# A minibinder for an archaeal Activator of Hsp90 ATPase homologue

The target was the Activator of Hsp90 ATPase homologue 1/2-like C-terminal domain-containing protein from Archaea.

Target sequence: MKKLKVIEQEIIIKSTPHEIYEAFMDSKTHSKFTESKALISREISGSFSVFEGDISGKNVELIQDKKIIQTWRSEGENWPKGYYSTITLIFEPVEEGTMIKFTHVDVPEGAYNSVKEGWSSYYWDPLKKLLEK

Starting binder sequence: SEAARRRAAEILASIAGLSEEDFQEALAGHINEVNPAMIIAQVLAEDAEAAGVDKELAERYKERFEMLSDLEDLLLEHLNFPGQ

Folding the sequences together gives this model.
Amino acid sequence: MKKLKVIEQEIIIKSTPHEIYEAFMDSKTHSKFTESKALISREISGSFSVFEGDISGKNVELIQDKKIIQTWRSEGENWPKGYYSTITLIFEPVEEGTMIKFTHVDVPEGAYNSVKEGWSSYYWDPLKKLLEK
Amino acid sequence: SEAARRRAAEILASIAGLSEEDFQEALAGHINEVNPAMIIAQVLAEDAEAAGVDKELAERYKERFEMLSDLEDLLLEHLNFPGQ
Repeated sequence: MKKLKVIEQEIIIKSTPHEIYEAFMDSKTHSKFTESKALISREISGSFSVFEGDISGKNVELIQDKKIIQTWRSEGENWPKGYYSTITLIFEPVEEGTMIKFTHVDVPEGAYNSVKEGWSSYYWDPLKKLLEK
Repeated sequence: SEAARRRAAEILASIAGLSEEDFQEALAGHINEVNPAMIIAQVLAEDAEAAGVDKELAERYKERFEMLSDLEDLLLEHLNFPGQ
């Protein structure tokens, strides 16, 4: 069955694992660099809502400065009602900063291109502008 | 796997009496429980291997991951994706 896609990306940001982790998990910082309202729980099984609720999910696993695993859905038309994909962010120190090992599994095929493009345009590029000085 | 087929049958039977719309939503709910459990089993298997801990424990987590992966695949066969 090929209704689902996987996105795998590696991004290097010239900043620390801590600053990147906090940019994702701090509601104020997340809202700032995505330029949209984000409300993010720091609890396991706690909810997050970003882009004013257009994207939401729950925290599955959180390891401070090292790993974030969350369920994730868009309210877009390609998403079955109540269906969630899963993202994994792993932050590894490297010589030039931090490597983000990013995986987004179970993405509806119809949403794949827009979701993949959105990670670059709404997350990686703005995150670099926020954190690389 | 046989365990995954039994569990899928149990889940599908438990929601079979619902309207199509309610069936799809309940099914998505079950898939959302299976997928994180599958990923956690994979992480636990990888951690056990990396630490050089009990090889049997690592194998048990791998078997759990594979069963859950099969279960998810079986349930996904019944989920309708809009625009497809």

All structures and binding effects below came from computation rather than measurement.

## 1. Glu77 to Ile and Pro82 to Lys

Changing binder Glu77 to Ile and Pro82 to Lys left a large predicted binding advantage with the starting design. Pro82 had rested against target loop residues Asn78, Trp79 and Pro80, while Glu77, in helix 3, only grazed target Met1. The candidate could not be placed reliably. Losing the rigid proline may have mattered, but neither change was isolated.

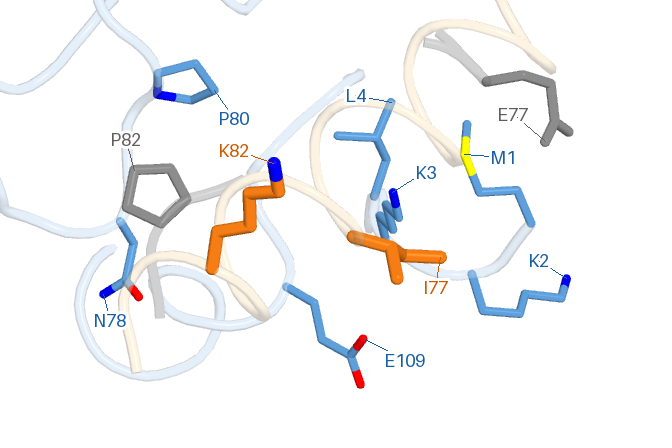
Pro82 to Lys and Glu77 to Ile overlaid on the earlier pose, with old side chains gray, new ones orange, and target residues including Met1, Asn78 and Pro80 blue. In every panel, a dashed line is a polar contact in that particular model; the discussion ignores those that don't recur across predictions.

## 2. Asn32 to Thr

As a result of changing binder Asn32 to Thr, much predicted affinity was lost. This helix 2 asparagine had hydrogen-bonded to the backbone of target Gly82 and Tyr84. No dependable binding arrangement emerged, so contacts could not explain why threonine fared poorly in this sequence.

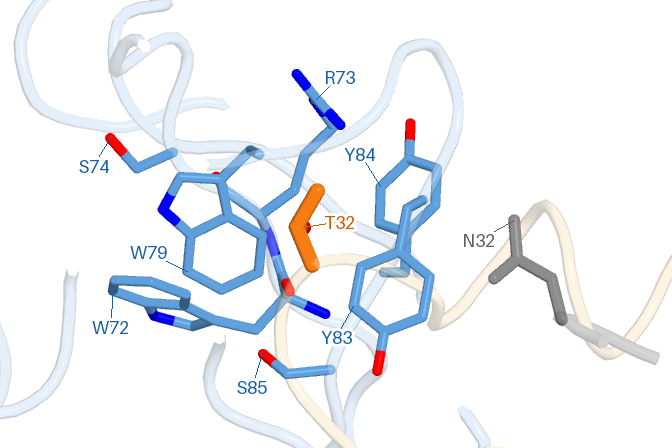
Asn32 to Thr overlaid on the earlier pose, near target Trp79, Tyr83 and Tyr84.

## 3. Leu44 to Arg

With binder Leu44 changed to Arg, predicted affinity went sharply up. Leucine, in helix 2, had made no lasting target contact. The longer, positive arginine formed a salt bridge with target Glu61, apparently outweighing repulsion from target Lys67. Binder Asp47 also paired with that lysine, while binder Asn35 and Ile39 gained packing against target Asp106 and Val105, respectively. This candidate became the best design so far.

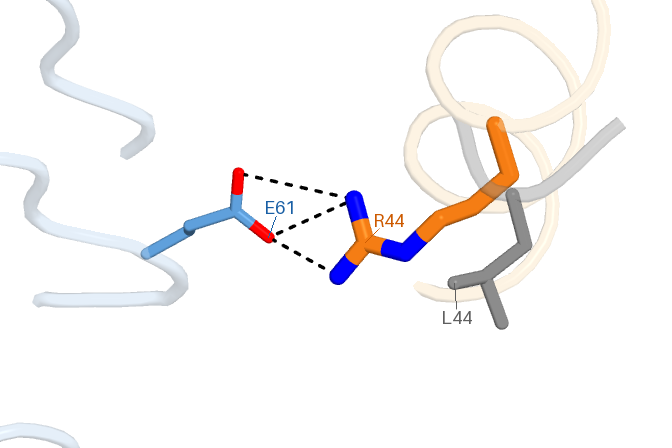
Leu44 to Arg beside target Glu61.

## 4. Asn32 to Thr and Ile40 to Val

Here, changing binder Asn32 to Thr and Ile40 to Val raised predicted binding, and both were carried forward. Threonine preserved the hydrogen bonds to the backbone of target Gly82 and Tyr84. The smaller valine only brushed target Val60 and Glu61, where isoleucine had packed, and binder Ala28 gained contact with target Gly82. Threonine alone had fared badly earlier, so its effect seemed to depend on Arg44, Val40 or both.

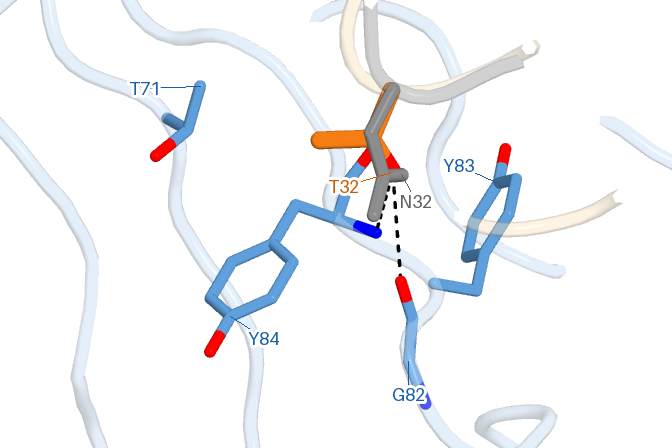
Asn32 to Thr near target Gly82, Tyr83 and Tyr84.

## 5. Asn35 to Phe and Gln84 to His

Per the model, changing binder Asn35 to Phe and Gln84 to His probably impaired recognition severely. Phenylalanine lay against target Tyr83 and Asp106 but could not replace asparagine's hydrogen bonds to target Thr86 and Asp106. Its helix 2 neighbors Ile31, Pro36 and Ile39 also lost packing. Binder position 84 had no lasting contact either way, making position 35 the likelier cause.

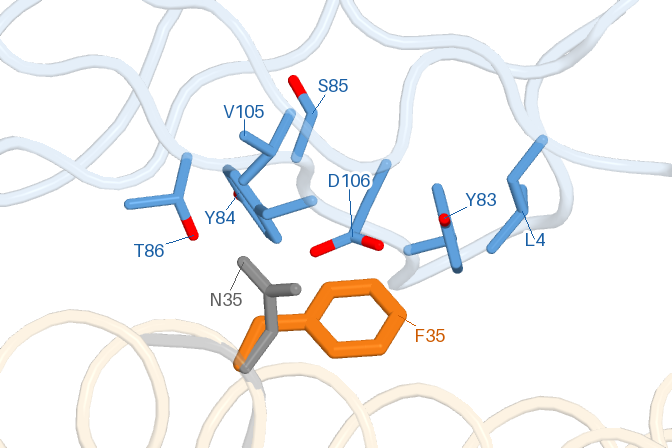
Asn35 to Phe among target Tyr83, Thr86 and Asp106.

## 6. Glu25 to Ile and Phe81 to His

In predicted binding, changing Glu25 to Ile and Phe81 to His made the binder far inferior to the best design so far. Isoleucine, in helix 2, still touched target Lys81 but gave up the salt bridge. In the binder's terminal loop, phenylalanine had nestled among target Lys3, Leu4, Pro80, Tyr83 and Pro108, a largely nonpolar patch that the more polar histidine did not hold. Either loss could have contributed.

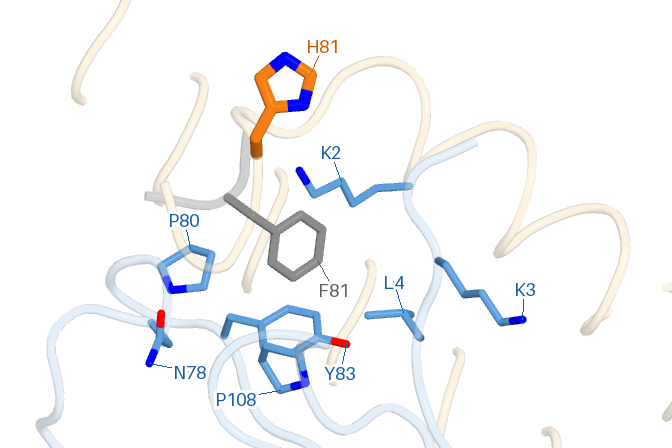
Phe81 to His near target Leu4, Pro80, Tyr83 and Pro108.

## 7. Phe81 to Asn

Changing binder Phe81 to Asn gave the best design so far a wide advantage in computed binding. The small amide kept none of the ring's contacts, and binder Ile31 and Leu79 came away from target Tyr83 and Pro80, respectively. This single change suggested that a large hydrophobic group anchored the loop.

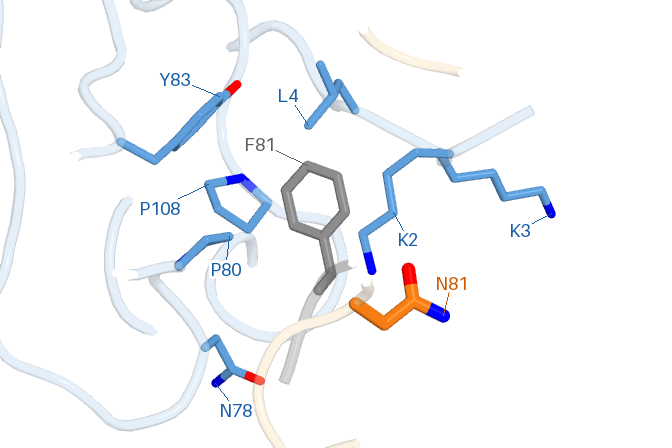
Phe81 to Asn near target Leu4, Pro80, Tyr83 and Pro108.

## 8. Thr32 to Ile and Asn35 to Asp

As a result of changing binder Thr32 to Ile and Asn35 to Asp, expected affinity fell steeply. With no trustworthy complex, only the old contacts offered clues. Isoleucine lacked a hydroxyl for bonding to the target backbone, and aspartate might have been repelled by target Asp106.

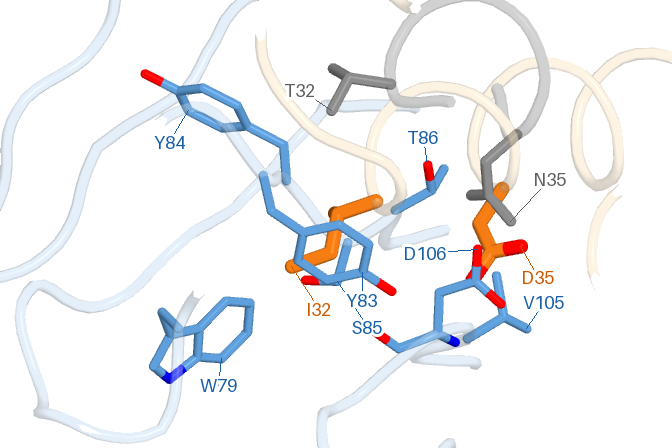
Thr32 to Ile and Asn35 to Asp overlaid on the earlier pose, near target Tyr84, Thr86 and Asp106.

## 9. Leu79 to Thr and Pro82 to Lys

With binder Leu79 changed to Thr and Pro82 to Lys, predicted affinity went far down. Leucine had covered target Pro80 and Tyr83, whereas threonine merely skimmed target Lys2. The new lysine lost proline's hold on target Asn78 through Pro80, and binder Phe81 slipped off target Pro108. Polar replacements seemed ill suited to this loop's nonpolar packing.

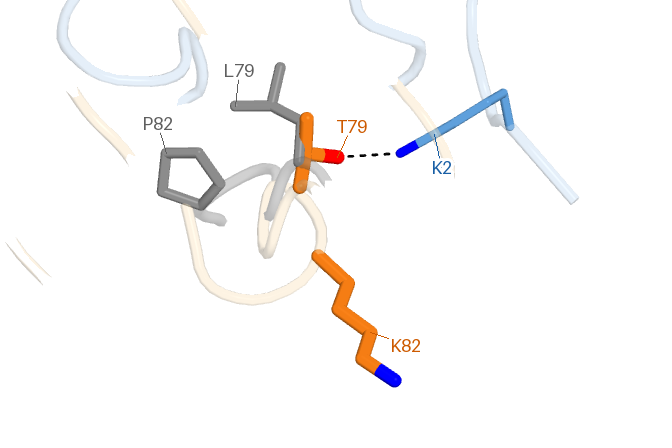
Pro82 to Lys and Leu79 to Thr near target Lys2, with the old binder overlaid on the new pose.

## 10. Lys55 to Gly

Here, changing binder Lys55 to Gly kept predicted binding about steady. Neither residue at this helix 3 position engaged the target, which probably explained the tolerance, although glycine generally destabilizes helices. The change was not kept.

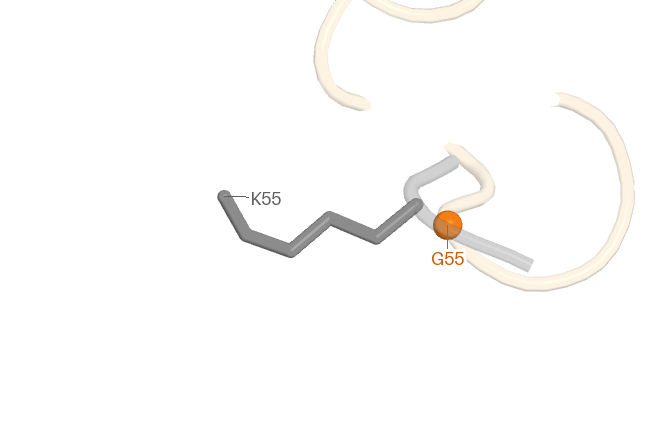
Lys55 to Gly, with no target residue near enough to draw.

## 11. Asn35 to Gln and Ile39 to Pro

Per the model, changing binder Asn35 to Gln and Ile39 to Pro probably impaired recognition. The longer amide hydrogen-bonded to target Tyr83 instead of Thr86 and Asp106. Proline kept contact with target Thr86 but lost Val105 and, lacking a backbone NH, may have strained helix 2.

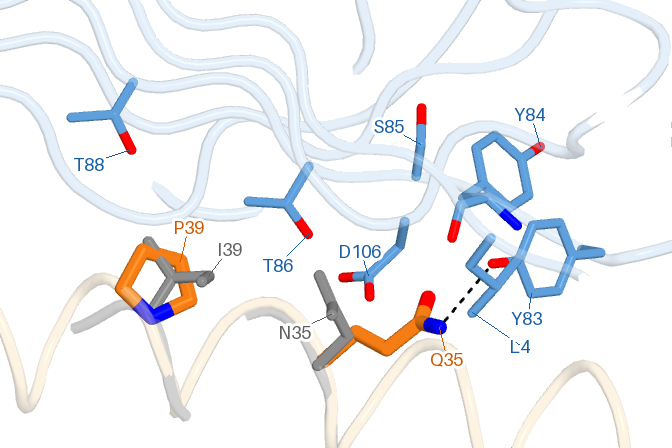
Asn35 to Gln and Ile39 to Pro near target Tyr83, Thr86 and Asp106.

## 12. Ile39 to Val and Glu72 to Gln

In modelled binding, changing Ile39 to Val and Glu72 to Gln made the binder superior to the best design so far, and both were kept. Glu72, in helix 3, had sat near the similarly negative target Asp106. Neutral glutamine hydrogen-bonded to it, plausibly relieving repulsion. Valine stayed on target Thr86 and exchanged Val105 for Ile69. Binder Asn35 moved its hydrogen bonds from target Thr86 and Asp106 to Tyr83 and the Tyr84 backbone. Neither change could be credited alone.

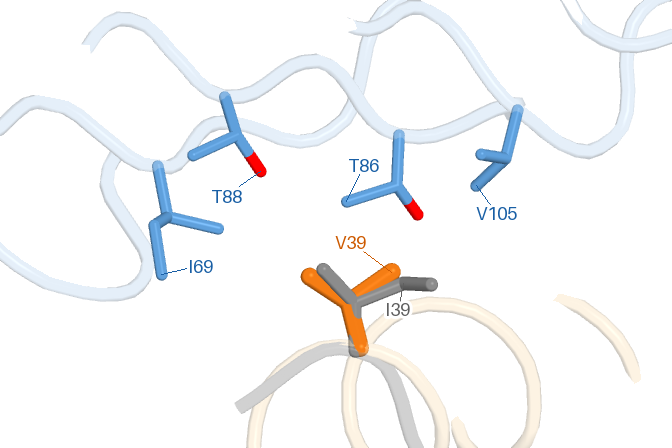
Ile39 to Val among target Ile69, Thr86 and Val105.

## 13. Ile31 to Leu and Leu76 to Phe

Changing binder Ile31 to Leu and Leu76 to Phe left the predicted binding advantage with the best design so far. Position 31 still touched target Tyr83. Phenylalanine, in helix 3, kept target Leu4 and reached Tyr83, but the backbone hydrogen bond to target Lys3 disappeared, as did binder Val39's contact with target Ile69. The bulkier ring may have shifted the fit.

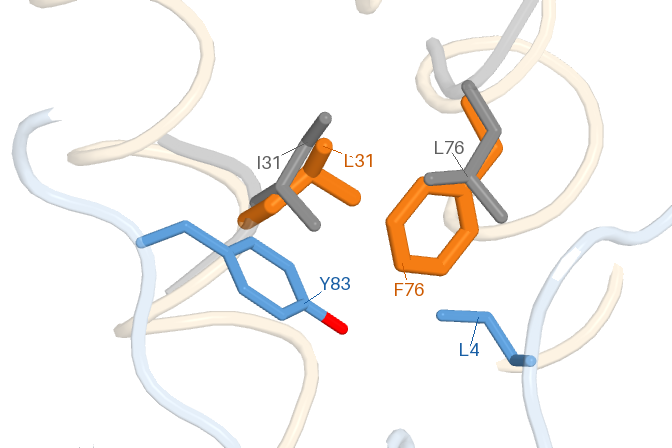
Leu76 to Phe and Ile31 to Leu beside target Leu4 and Tyr83.

## 14. Thr32 to Ile

As a result of changing binder Thr32 to Ile, a great deal of predicted affinity was lost. Isoleucine still leaned on target Tyr84, but the hydrogen bonds to the target backbone at Gly82 and Tyr84 vanished. Binder Val39 and Leu76 also lost contacts. Since threonine and isoleucine are both beta-branched, the missing hydroxyl was a likely cause.

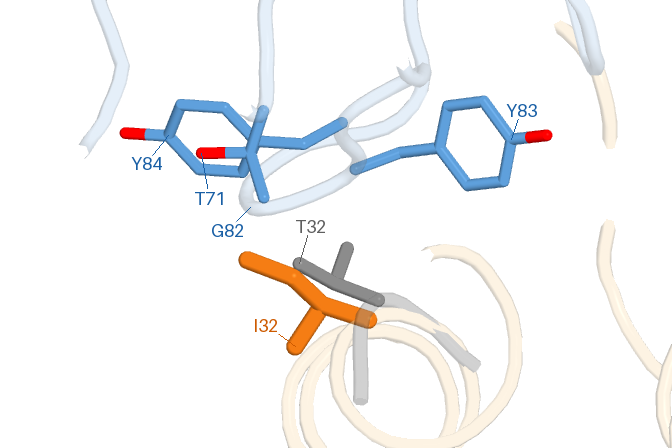
Thr32 to Ile near target Gly82, Tyr83 and Tyr84.

## 15. Ala28 to Leu and Asp47 to Gly

With binder Ala28 changed to Leu and Asp47 to Gly, computed affinity went sharply down. Leucine stayed against target Gly82 and Tyr83, but binder Glu25 lost its salt bridge to target Lys81 and binder Ile31 left target Tyr83, as though the added bulk had wedged them away. New packing on target Ile69 and Val105 did not compensate. Asp47 had only brushed target Lys67 by then, though glycine could have loosened helix 2.

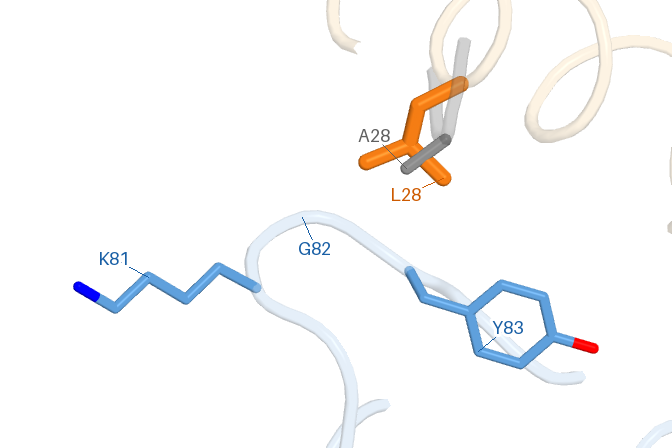
Ala28 to Leu beside target Lys81, Gly82 and Tyr83.

## 16. Asn80 to Trp

Here, changing binder Asn80 to Trp left predicted binding roughly level, and the change was not kept. Both residues made only glancing contact with target Pro80, so this loop position apparently offered the large ring little to cover.

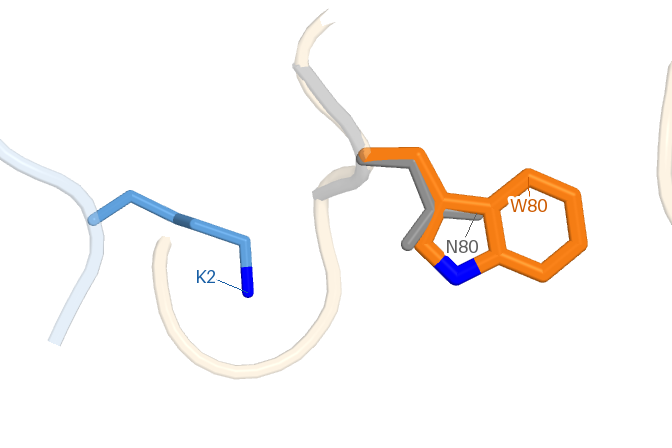
Asn80 to Trp near target Lys2.

## 17. Thr32 to Asn and Gln72 to Glu

Per the model, returning binder Thr32 to Asn and Gln72 to Glu probably impaired recognition. Asparagine kept the bonds to the target backbone, but glutamate replaced the hydrogen bond to target Asp106 with a meeting of like charges. Binder Asn35 reverted to its earlier partners, and binder Ala28 left target Gly82. Repulsion was a plausible cause, though not isolated.

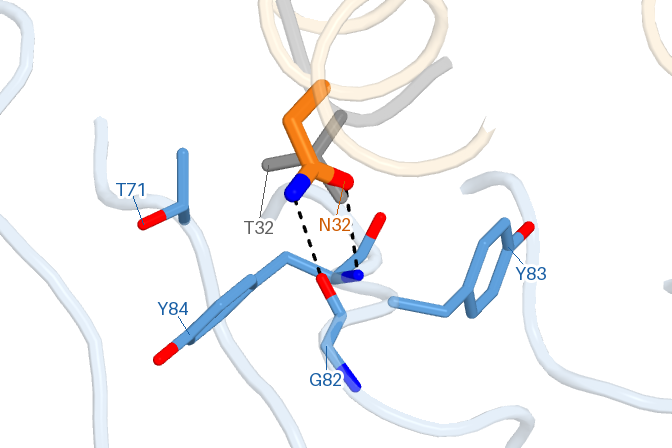
Thr32 to Asn near target Gly82, Tyr83 and Tyr84.

## What the predictions favored

Candidate 12 was best overall, with a confidently modelled interface and far better predicted binding than the start. It carried Asn32 to Thr, Ile39 to Val, Ile40 to Val, Leu44 to Arg and Glu72 to Gln.

Final binder sequence: SEAARRRAAEILASIAGLSEEDFQEALAGHITEVNPAMVVAQVRAEDAEAAGVDKELAERYKERFEMLSDLQDLLLEHLNFPGQ

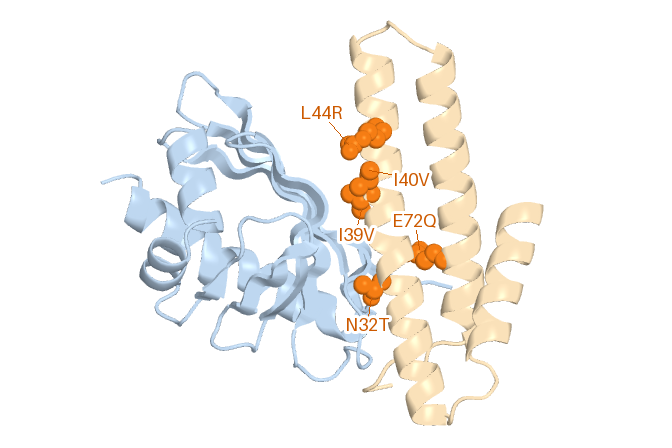
The final complex, with the target pale blue, the binder pale orange and side chains differing from the start as orange spheres.

Along binder helix 2, the predictions favored a small Ala28 and neutral hydrogen-bonding side chains at 32 and 35 against the target's Gly82 to Tyr84 loop, with threonine suiting position 32 only in the later sequences. Binder Ile31, Pro36 and Val39 supplied nonpolar packing, flanked by Glu25 and Arg44 opposite target Lys81 and Glu61. Farther along the binder, they favored neutral Gln72 beside target Asp106, and hydrophobic Leu76, Leu79, Phe81 and Pro82 over the patch around target Leu4 and Pro80.

They disfavored a nonpolar side chain at binder position 32 and a polar one at 81. Less certainly, because these changes came in pairs, they also disfavored added bulk at 28, 35 or 76, polar residues at 79 or 82, and negative charge near target Asp106.